# Antibody Fv designs against a Hyphomicrobiales calcium-binding protein

The binder covers a surface of short strands and adjoining loops, where threonines, asparagines and exposed backbone lie among a few hydrophobic side chains. The target is a calcium-binding protein from Hyphomicrobiales, or possibly one domain of it.

Target sequence: MAGGAGNDVLNGAGGADTLDGGAGADRLTSGAGNDSFKFNFGEANGDVVTDFTGAGANVGDHLDFYGYGTLATGATIQQVGTTDFYQITPDAAHGGAAAAETIEILNVFNLNTSAGSNDFILH

Starting Fv: VH: QVQLQQSGSEMARPGASVKLPCKASGDTSTLYEIHWVKQRHGHGPEWIGNILPEFGPTNYAEKFKNKVTLTVDRSSRTVYMHLSRLTSEDSAVYYCTRNKQDIPILYWGQGTSLTVSS VL: DILMTQTPLSLPVSLGDQASISCRSSQNLLKSDGNNSLEWYLQRPGQSPKLLIYKGSNRASGVPDRFSGSGSGTDFTLKISRVEAEDLGIYYCFQVFERRGTFGGGTKLEIK

Folding the sequences together gives this model.
Amino acid sequence: MAGGAGNDVLNGAGGADTLDGGAGADRLTSGAGNDSFKFNFGEANGDVVTDFTGAGANVGDHLDFYGYGTLATGATIQQVGTTDFYQITPDAAHGGAAAAETIEILNVFNLNTSAGSNDFILH
Amino acid sequence: QVQLQQSGSEMARPGASVKLPCKASGDTSTLYEIHWVKQRHGHGPEWIGNILPEFGPTNYAEKFKNKVTLTVDRSSRTVYMHLSRLTSEDSAVYYCTRNKQDIPILYWGQGTSLTVSS
Amino acid sequence: DILMTQTPLSLPVSLGDQASISCRSSQNLLKSDGNNSLEWYLQRPGQSPKLLIYKGSNRASGVPDRFSGSGSGTDFTLKISRVEAEDLGIYYCFQVFERRGTFGGGTKLEIK
């Protein structure tokens, strides 16, 4: 499921879905199932994931980031303070801190942002 | 160097309201969290609440949810703590504080001393 | 709200002693990334609190290595291997596991 340009509202409903809001500040609701929230470099900033489930668990939804680099090359995702906002910082080859983007994962304060996490992949 | 600018002293009468400023400076980051802390003379600190000024969400300790409102003036990048229906029990030092990355409170303002008396 | 209980309330010491301060939370503070959402602060008389330990065991920048934090989940300990005069004051634990923060009641480190 893809939103394209503009500020979109996507609802995945049941089943295992992949949601891609595209450019703009989007609201992504996956519904039931173990779902993927897809983010391309330059397109995540301002997005809201409304119903992420299974943070920190072996099974649940997850975030898929493309074009930021990998953890091995220096890209990161980090919680903003104690909030449910998360900052994705691309590696130096993709602009580093100056190109960082921020998403909100509503009411998720325990996303596992470390290496080996089941909650996200930087591809 | 990050600094948190607060007013030094504030005076108010019982029943009034007051608005305490906190302005962060010293770096160019706009993505930080401000926590407010009350400390009465001779007592330990009490966490009041927090705000993420860039986006606006707030949280309050149960004790303070009907006493305190946190707001931001985006043009001046100043956070305000509004205290209402003041009593002598609101007389305290009020600290604003700021996170650094995943440390929730690293930077402390010098505090505002609020005195509520007739 | 999460309750934070510190013991002892007062800890009299001689300079050079080892000191140990306990903090217990009413809920597990271990997050999914393996870090504990637990900080320790020292407040000297007339000053604002200053960070000593974050994530339960990490010393903040400039904090001497005589300070160490340990524990996980609900039980945490701050140790001072050799107390110096500058270490006197009140120690507080603090958590913000999710939305709302809570300070412990404090432990006063003082000369006996």

All structures and outcomes here are computed, and none has been confirmed by experiment. Binder residues carry the prefix VH or VL, and target residues have none. Numbering is sequential along each chain.

## 1. VH L31→G and VH N99→S

With VH L31→G and VH N99→S in place, the binder is predicted to fall far short of the starting design. Beforehand, VH L31 in CDR-H1 rests against V80 and T102, and VH N99 in CDR-H3 against G81. The variant has no reliable pose. Both swaps shrink a contacting side chain, which may leave gaps.

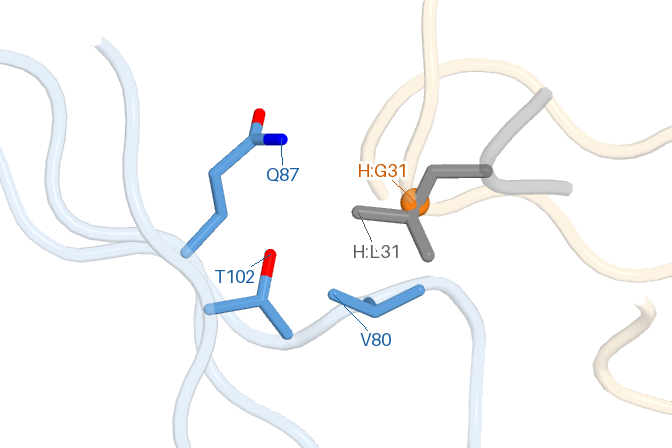
VH L31→G near target V80, Q87 and T102, with the old side chain gray, the new one orange and target residues blue. In every panel, a dashed line is a polar contact in that particular model; only those that persist from model to model count as bonds in the text.

## 2. VH L31→V, VL V96→A and VL E98→H

Introduced together, VH L31→V, VL V96→A and VL E98→H give a predicted affinity far below that of the start. In the original CDR-L3, VL V96 meets T82 and VL E98 meets F109. The model cannot place the variant confidently. Valine and alanine may be too short to reach their partners, but no swap is isolated.

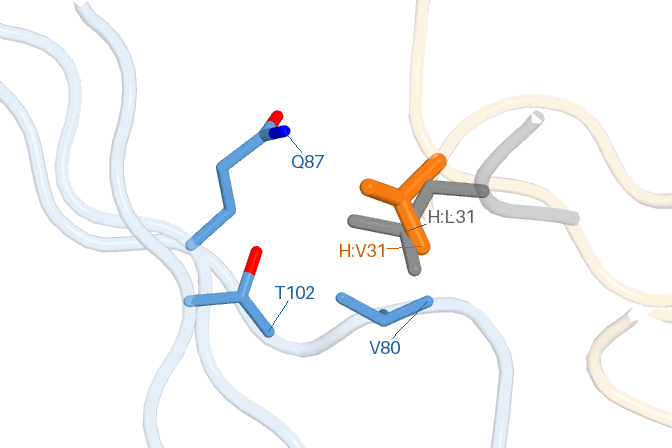
VH L31→V near target V80, Q87 and T102.

## 3. VH L52→S and VH F55→Y

In terms of predicted binding, VH L52→S with VH F55→Y is a large step backward from the start. These CDR-H2 residues normally share F85, with VH L52 also touching T83 and VH F55 touching T102. No dependable pose emerges. Tyrosine keeps the ring, so losing leucine's hydrophobic surface is the likelier cause.

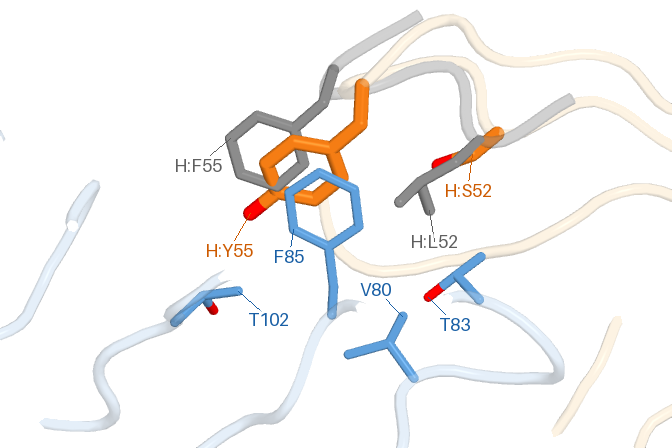
VH F55→Y and VH L52→S near target V80, T83, F85 and T102.

## 4. VL K31→F

With VL K31→F alone, the modelled binder badly underperforms the start. The CDR-L1 lysine donates a hydrogen bond to the backbone of F109, which a phenyl ring cannot do. The variant's placement is uncertain, but the result suggests that this site needs a slender donor.

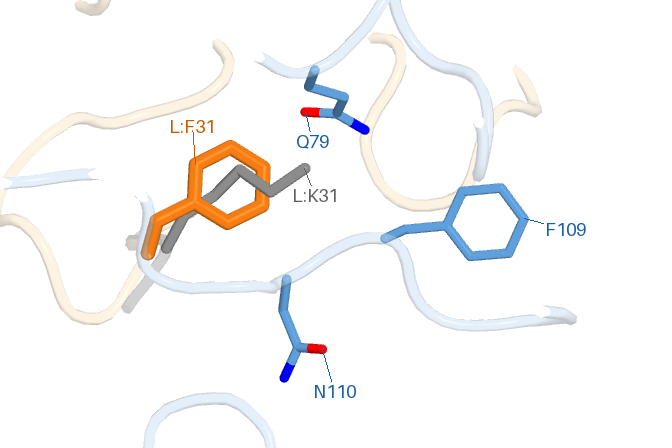
VL K31→F, laid onto the earlier design's pose, near target Q79, F109 and N110.

## 5. VH F55→V, VH N99→I and VL S32→G

Together, VH F55→V, VH N99→I and VL S32→G severely compromise the computed affinity relative to the start. They remove the ring beside F85, put a branched side chain by G81, and delete the CDR-L1 hydroxyl that bonds to the backbone of N110 and N112. Any of these could matter, and there is no trustworthy pose to tell them apart.

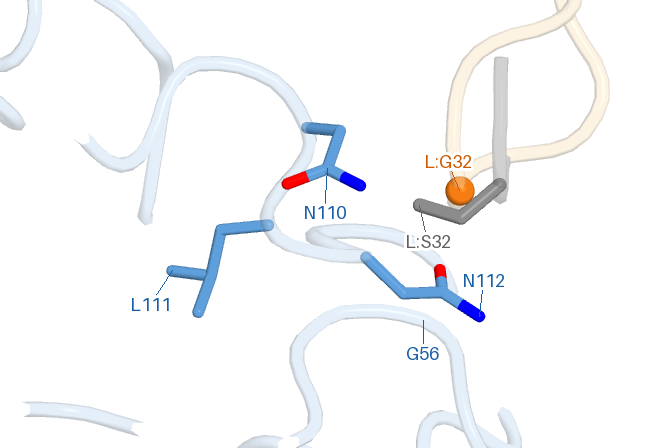
VL S32→G near target G56, N110, L111 and N112.

## 6. VH L31→I, VH P57→D and VL V96→F

For predicted binding, the set of VH L31→I, VH P57→D and VL V96→F is a major loss against the start. The swaps reshape the side chain at V80, add a charge where CDR-H2 grazes F85, and bring a bulky ring to T82. Crowding or a misplaced charge is plausible, but the model settles on no convincing arrangement.

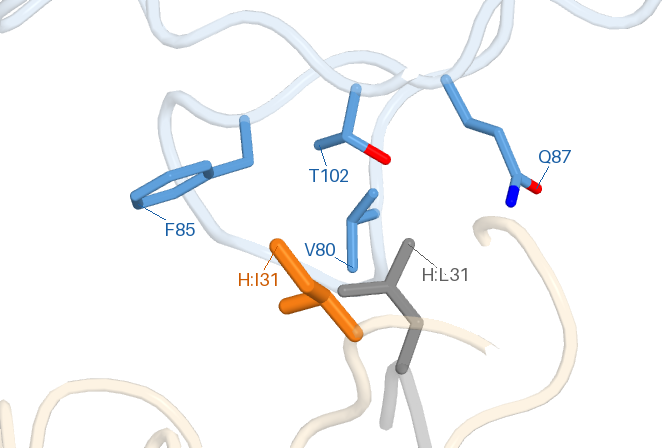
VH L31→I near target V80, F85, Q87 and T102.

## 7. VH F55→Y, VL S32→N and VL D33→N

With VH F55→Y, VL S32→N and VL D33→N in place, the binder is predicted to outbind the start. VL N32 hydrogen-bonds to the backbone of A55 and N110, lies against G56, N110 and N112, and uses its own backbone to bond with both asparagines. VL N33 bonds to T113, whereas the aspartate only skimmed N112 and S114. VH Y55 keeps F85 but loses T102.

Elsewhere, VH Q101 gains a backbone bond to G81 and VL R99 loses its bond to N107. The richer CDR-L1 network may explain the gain, since amides suit exposed backbone. All three swaps carry forward.

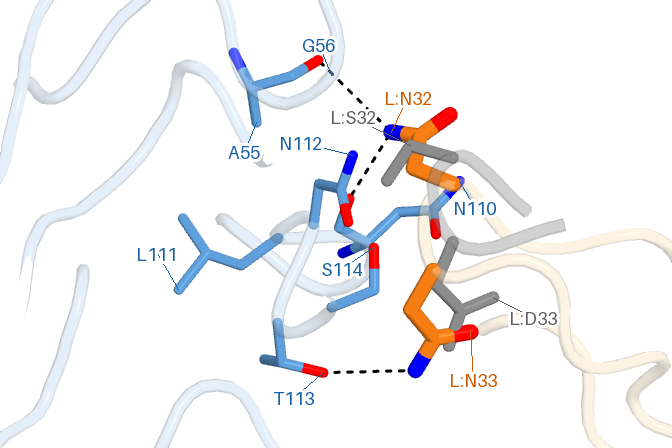
VL S32→N and VL D33→N near target A55, G56 and N110 through S114.

## 8. VH L31→D, VH Y32→F and VH P104→L

Introduced into design 7, VH L31→D, VH Y32→F and VH P104→L give a much weaker predicted affinity. In that parent, VH L31 touches V80 and F85, VH P104 in CDR-H3 touches T82, and VH Y32 has no steady contact. The variant lacks a credible pose. A carboxylate probably suits the hydrophobic patch poorly, and losing proline may loosen the loop.

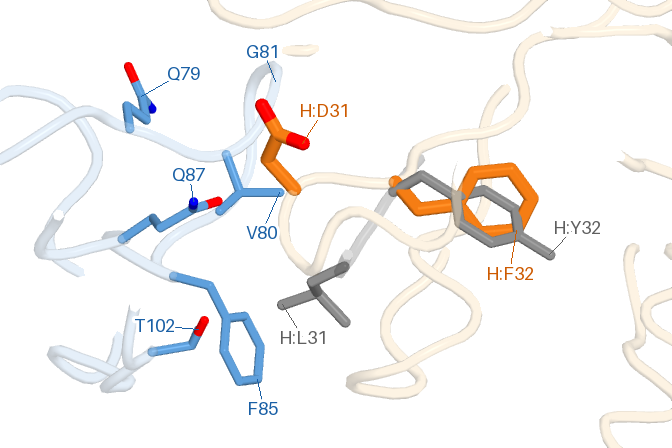
VH L31→D and VH Y32→F, laid onto the earlier design's pose, near target Q79, V80, G81, F85, Q87 and T102.

## 9. VL R99→G

In terms of predicted binding, VL R99→G is an improvement over design 7. The CDR-L3 arginine leans on F109, while glycine only brushes T82 and F109. CDR-H2 gains contacts: VH L52 with V80, VH Y55 with T102 and VH P57 with F85. Meanwhile VH L31 leaves F85, and VH N99 and VH Q101 release G81. Removing the long side chain may let the Fv settle differently. The swap is kept.

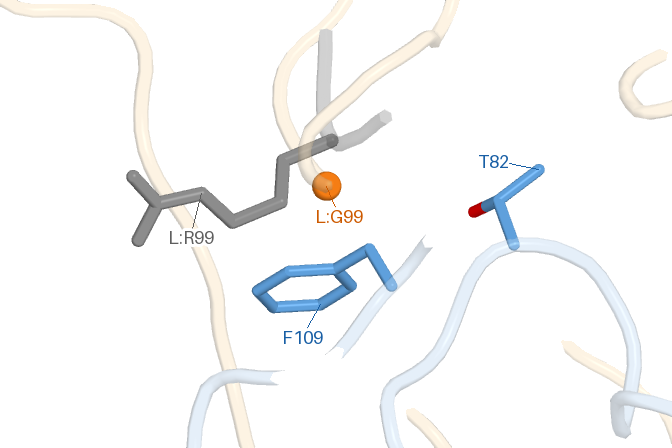
VL R99→G near target T82 and F109.

## 10. VH P57→K and VL E98→D

With VH P57→K and VL E98→D added, the binder is expected to outbind design 9. The lysine retains the F85 contact and forms salt bridges with D84 and E104, and VL K31 picks up a contact with N110. Either acid at VL 98 merely grazes F109. Charge pairing is thus the likelier source of the gain, though the swaps come together. Both are kept, making this the best design so far.

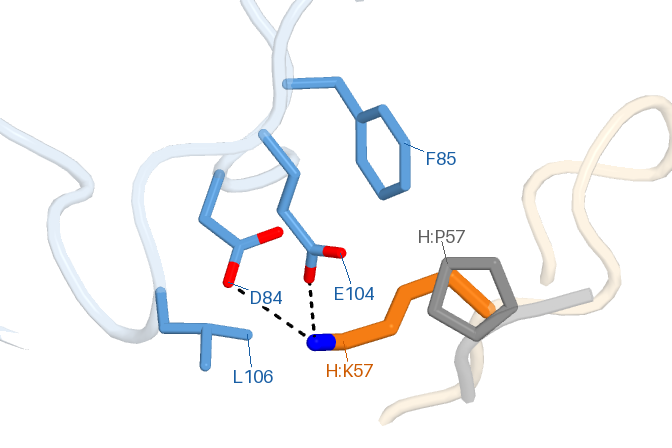
VH P57→K near target D84, F85, E104 and L106.

## 11. VH E33→Q and VL D98→V

Introduced into design 10, VH E33→Q and VL D98→V lower the predicted affinity. Like the CDR-H1 glutamate, glutamine bonds to the side chain and backbone of T82, but it fits less snugly there. VL 98 stays peripheral. Despite new contacts at T102 and N110, VH N50 loses its bond to T82 and VL K31 lets go of F109 and N110. These losses may account for the decline.

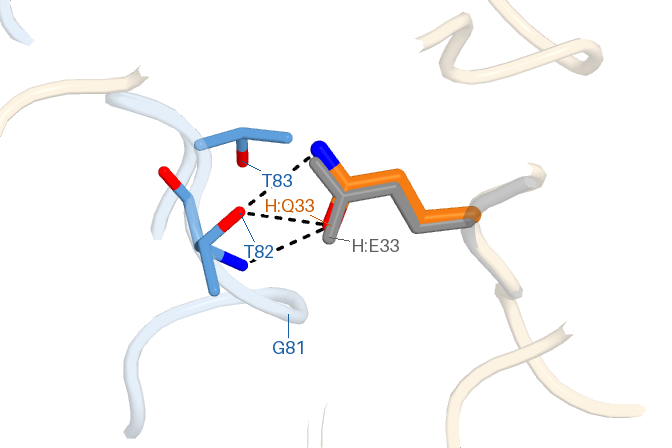
VH E33→Q near target G81, T82 and T83.

## 12. VH K57→D

In modelled binding, VH K57→D is a large step backward from design 10. Aspartate still touches F85, but puts a negative charge close to D84 and E104 where the salt bridges were. VH N50 also loses its bond to T82. Repulsion is the natural inference, and this lone swap supports the case for a positive charge here.

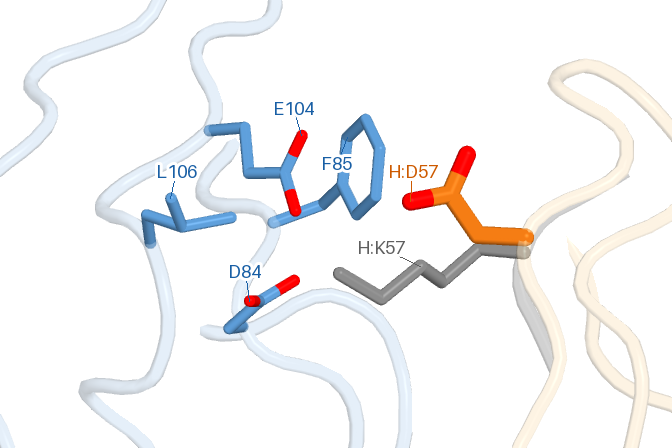
VH K57→D near target D84, F85, E104 and L106.

## 13. VL N33→D and VL G56→A

With VL N33→D and VL G56→A in place, the binder is predicted to roughly match design 10. In that parent, VL N33 only skims N112, T113 and S114, and aspartate is similarly loose. VL 56, in CDR-L2, makes no steady contact as either residue. Neither swap is kept.

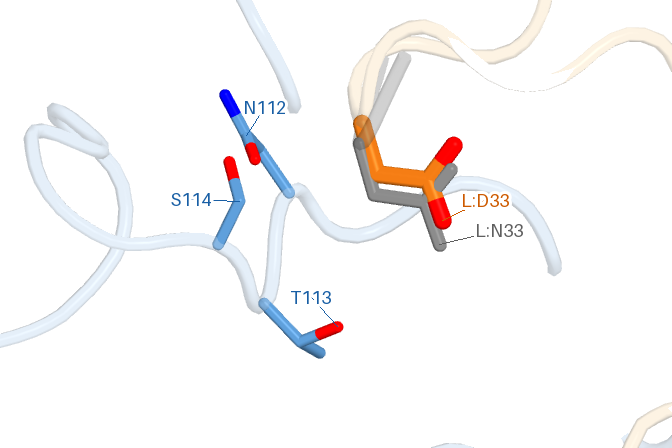
VL N33→D near target N112, T113 and S114.

## 14. VL N33→D

Introduced alone, VL N33→D leaves the predicted affinity of design 10 about unchanged. Aspartate again makes only glancing contact with N112 and S114. This suggests that the asparagine from design 7 contributes little in this background, although it stays.

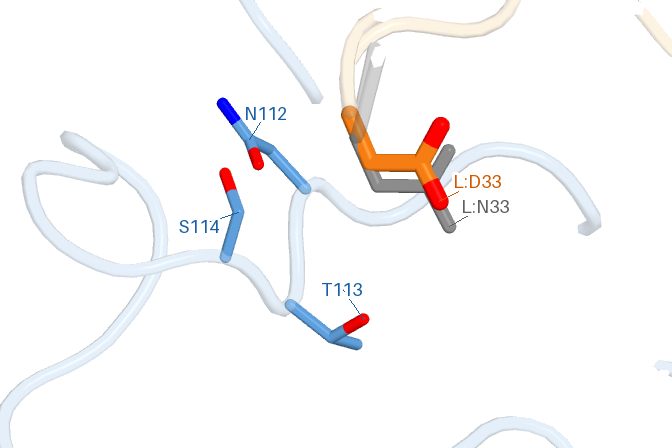
VL N33→D near target N112, T113 and S114.

## 15. VH E33→L, VL F97→W and VL D98→S

For predicted binding, the combination of VH E33→L, VL F97→W and VL D98→S is far worse than design 10. Leucine keeps the T83 contact but cannot make glutamate's hydrogen bonds to T82. VH N50 also loses T82, and VH L52 loses V80 and T83. VL W97 sits more firmly on N110 than phenylalanine did, while VL 98 remains marginal. The broken network at T82 is the probable cause, though it is not isolated.

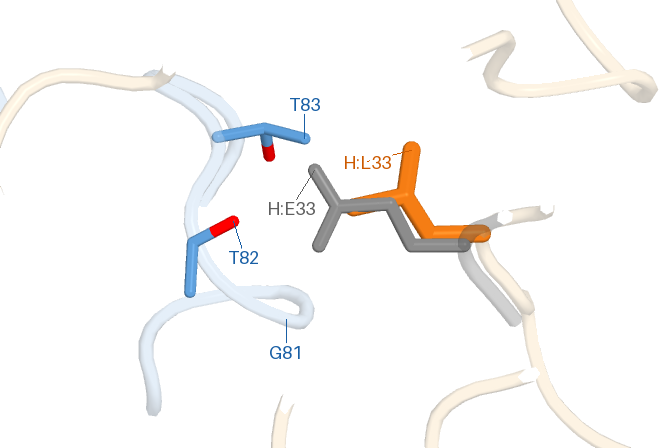
VH E33→L near target G81, T82 and T83.

## The resulting design

Design 10 is the best overall, with a confidently modelled interface and far better predicted binding than the start. It carries VH F55→Y, VH P57→K, VL S32→N, VL D33→N, VL E98→D and VL R99→G.

Final Fv: VH: QVQLQQSGSEMARPGASVKLPCKASGDTSTLYEIHWVKQRHGHGPEWIGNILPEYGKTNYAEKFKNKVTLTVDRSSRTVYMHLSRLTSEDSAVYYCTRNKQDIPILYWGQGTSLTVSS VL: DILMTQTPLSLPVSLGDQASISCRSSQNLLKNNGNNSLEWYLQRPGQSPKLLIYKGSNRASGVPDRFSGSGSGTDFTLKISRVEAEDLGIYYCFQVFDGRGTFGGGTKLEIK

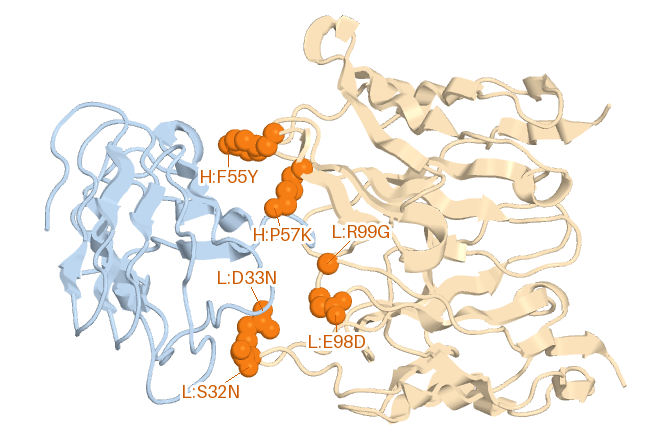
The whole final complex, with the target pale blue, the binder pale orange and side chains that differ from the start as orange spheres.

## What the target wants

The predictions favor hydrogen bonding to T82 from VH E33 and VH N50, with VL V96 and VH P104 alongside. Around V80, F85 and T102, they favor leucines at VH 31 and VH 52 and an aromatic ring at VH 55, though these positions are only varied with other swaps. D84 and E104 call for a positive charge at VH 57.

The loop from F109 to N112 suits polar partners: lysine at VL 31, which also bonds to Q79 in the final model, and asparagine at VL 32. Glycine is preferred to arginine at VL 99, and VL 33 accepts asparagine or aspartate.

The clearest things to avoid are an acid at VH 57 and phenylalanine at VL 31. With less certainty, the predictions also disfavor replacing VH E33 or trimming the hydrophobic side chains that face V80 and F85.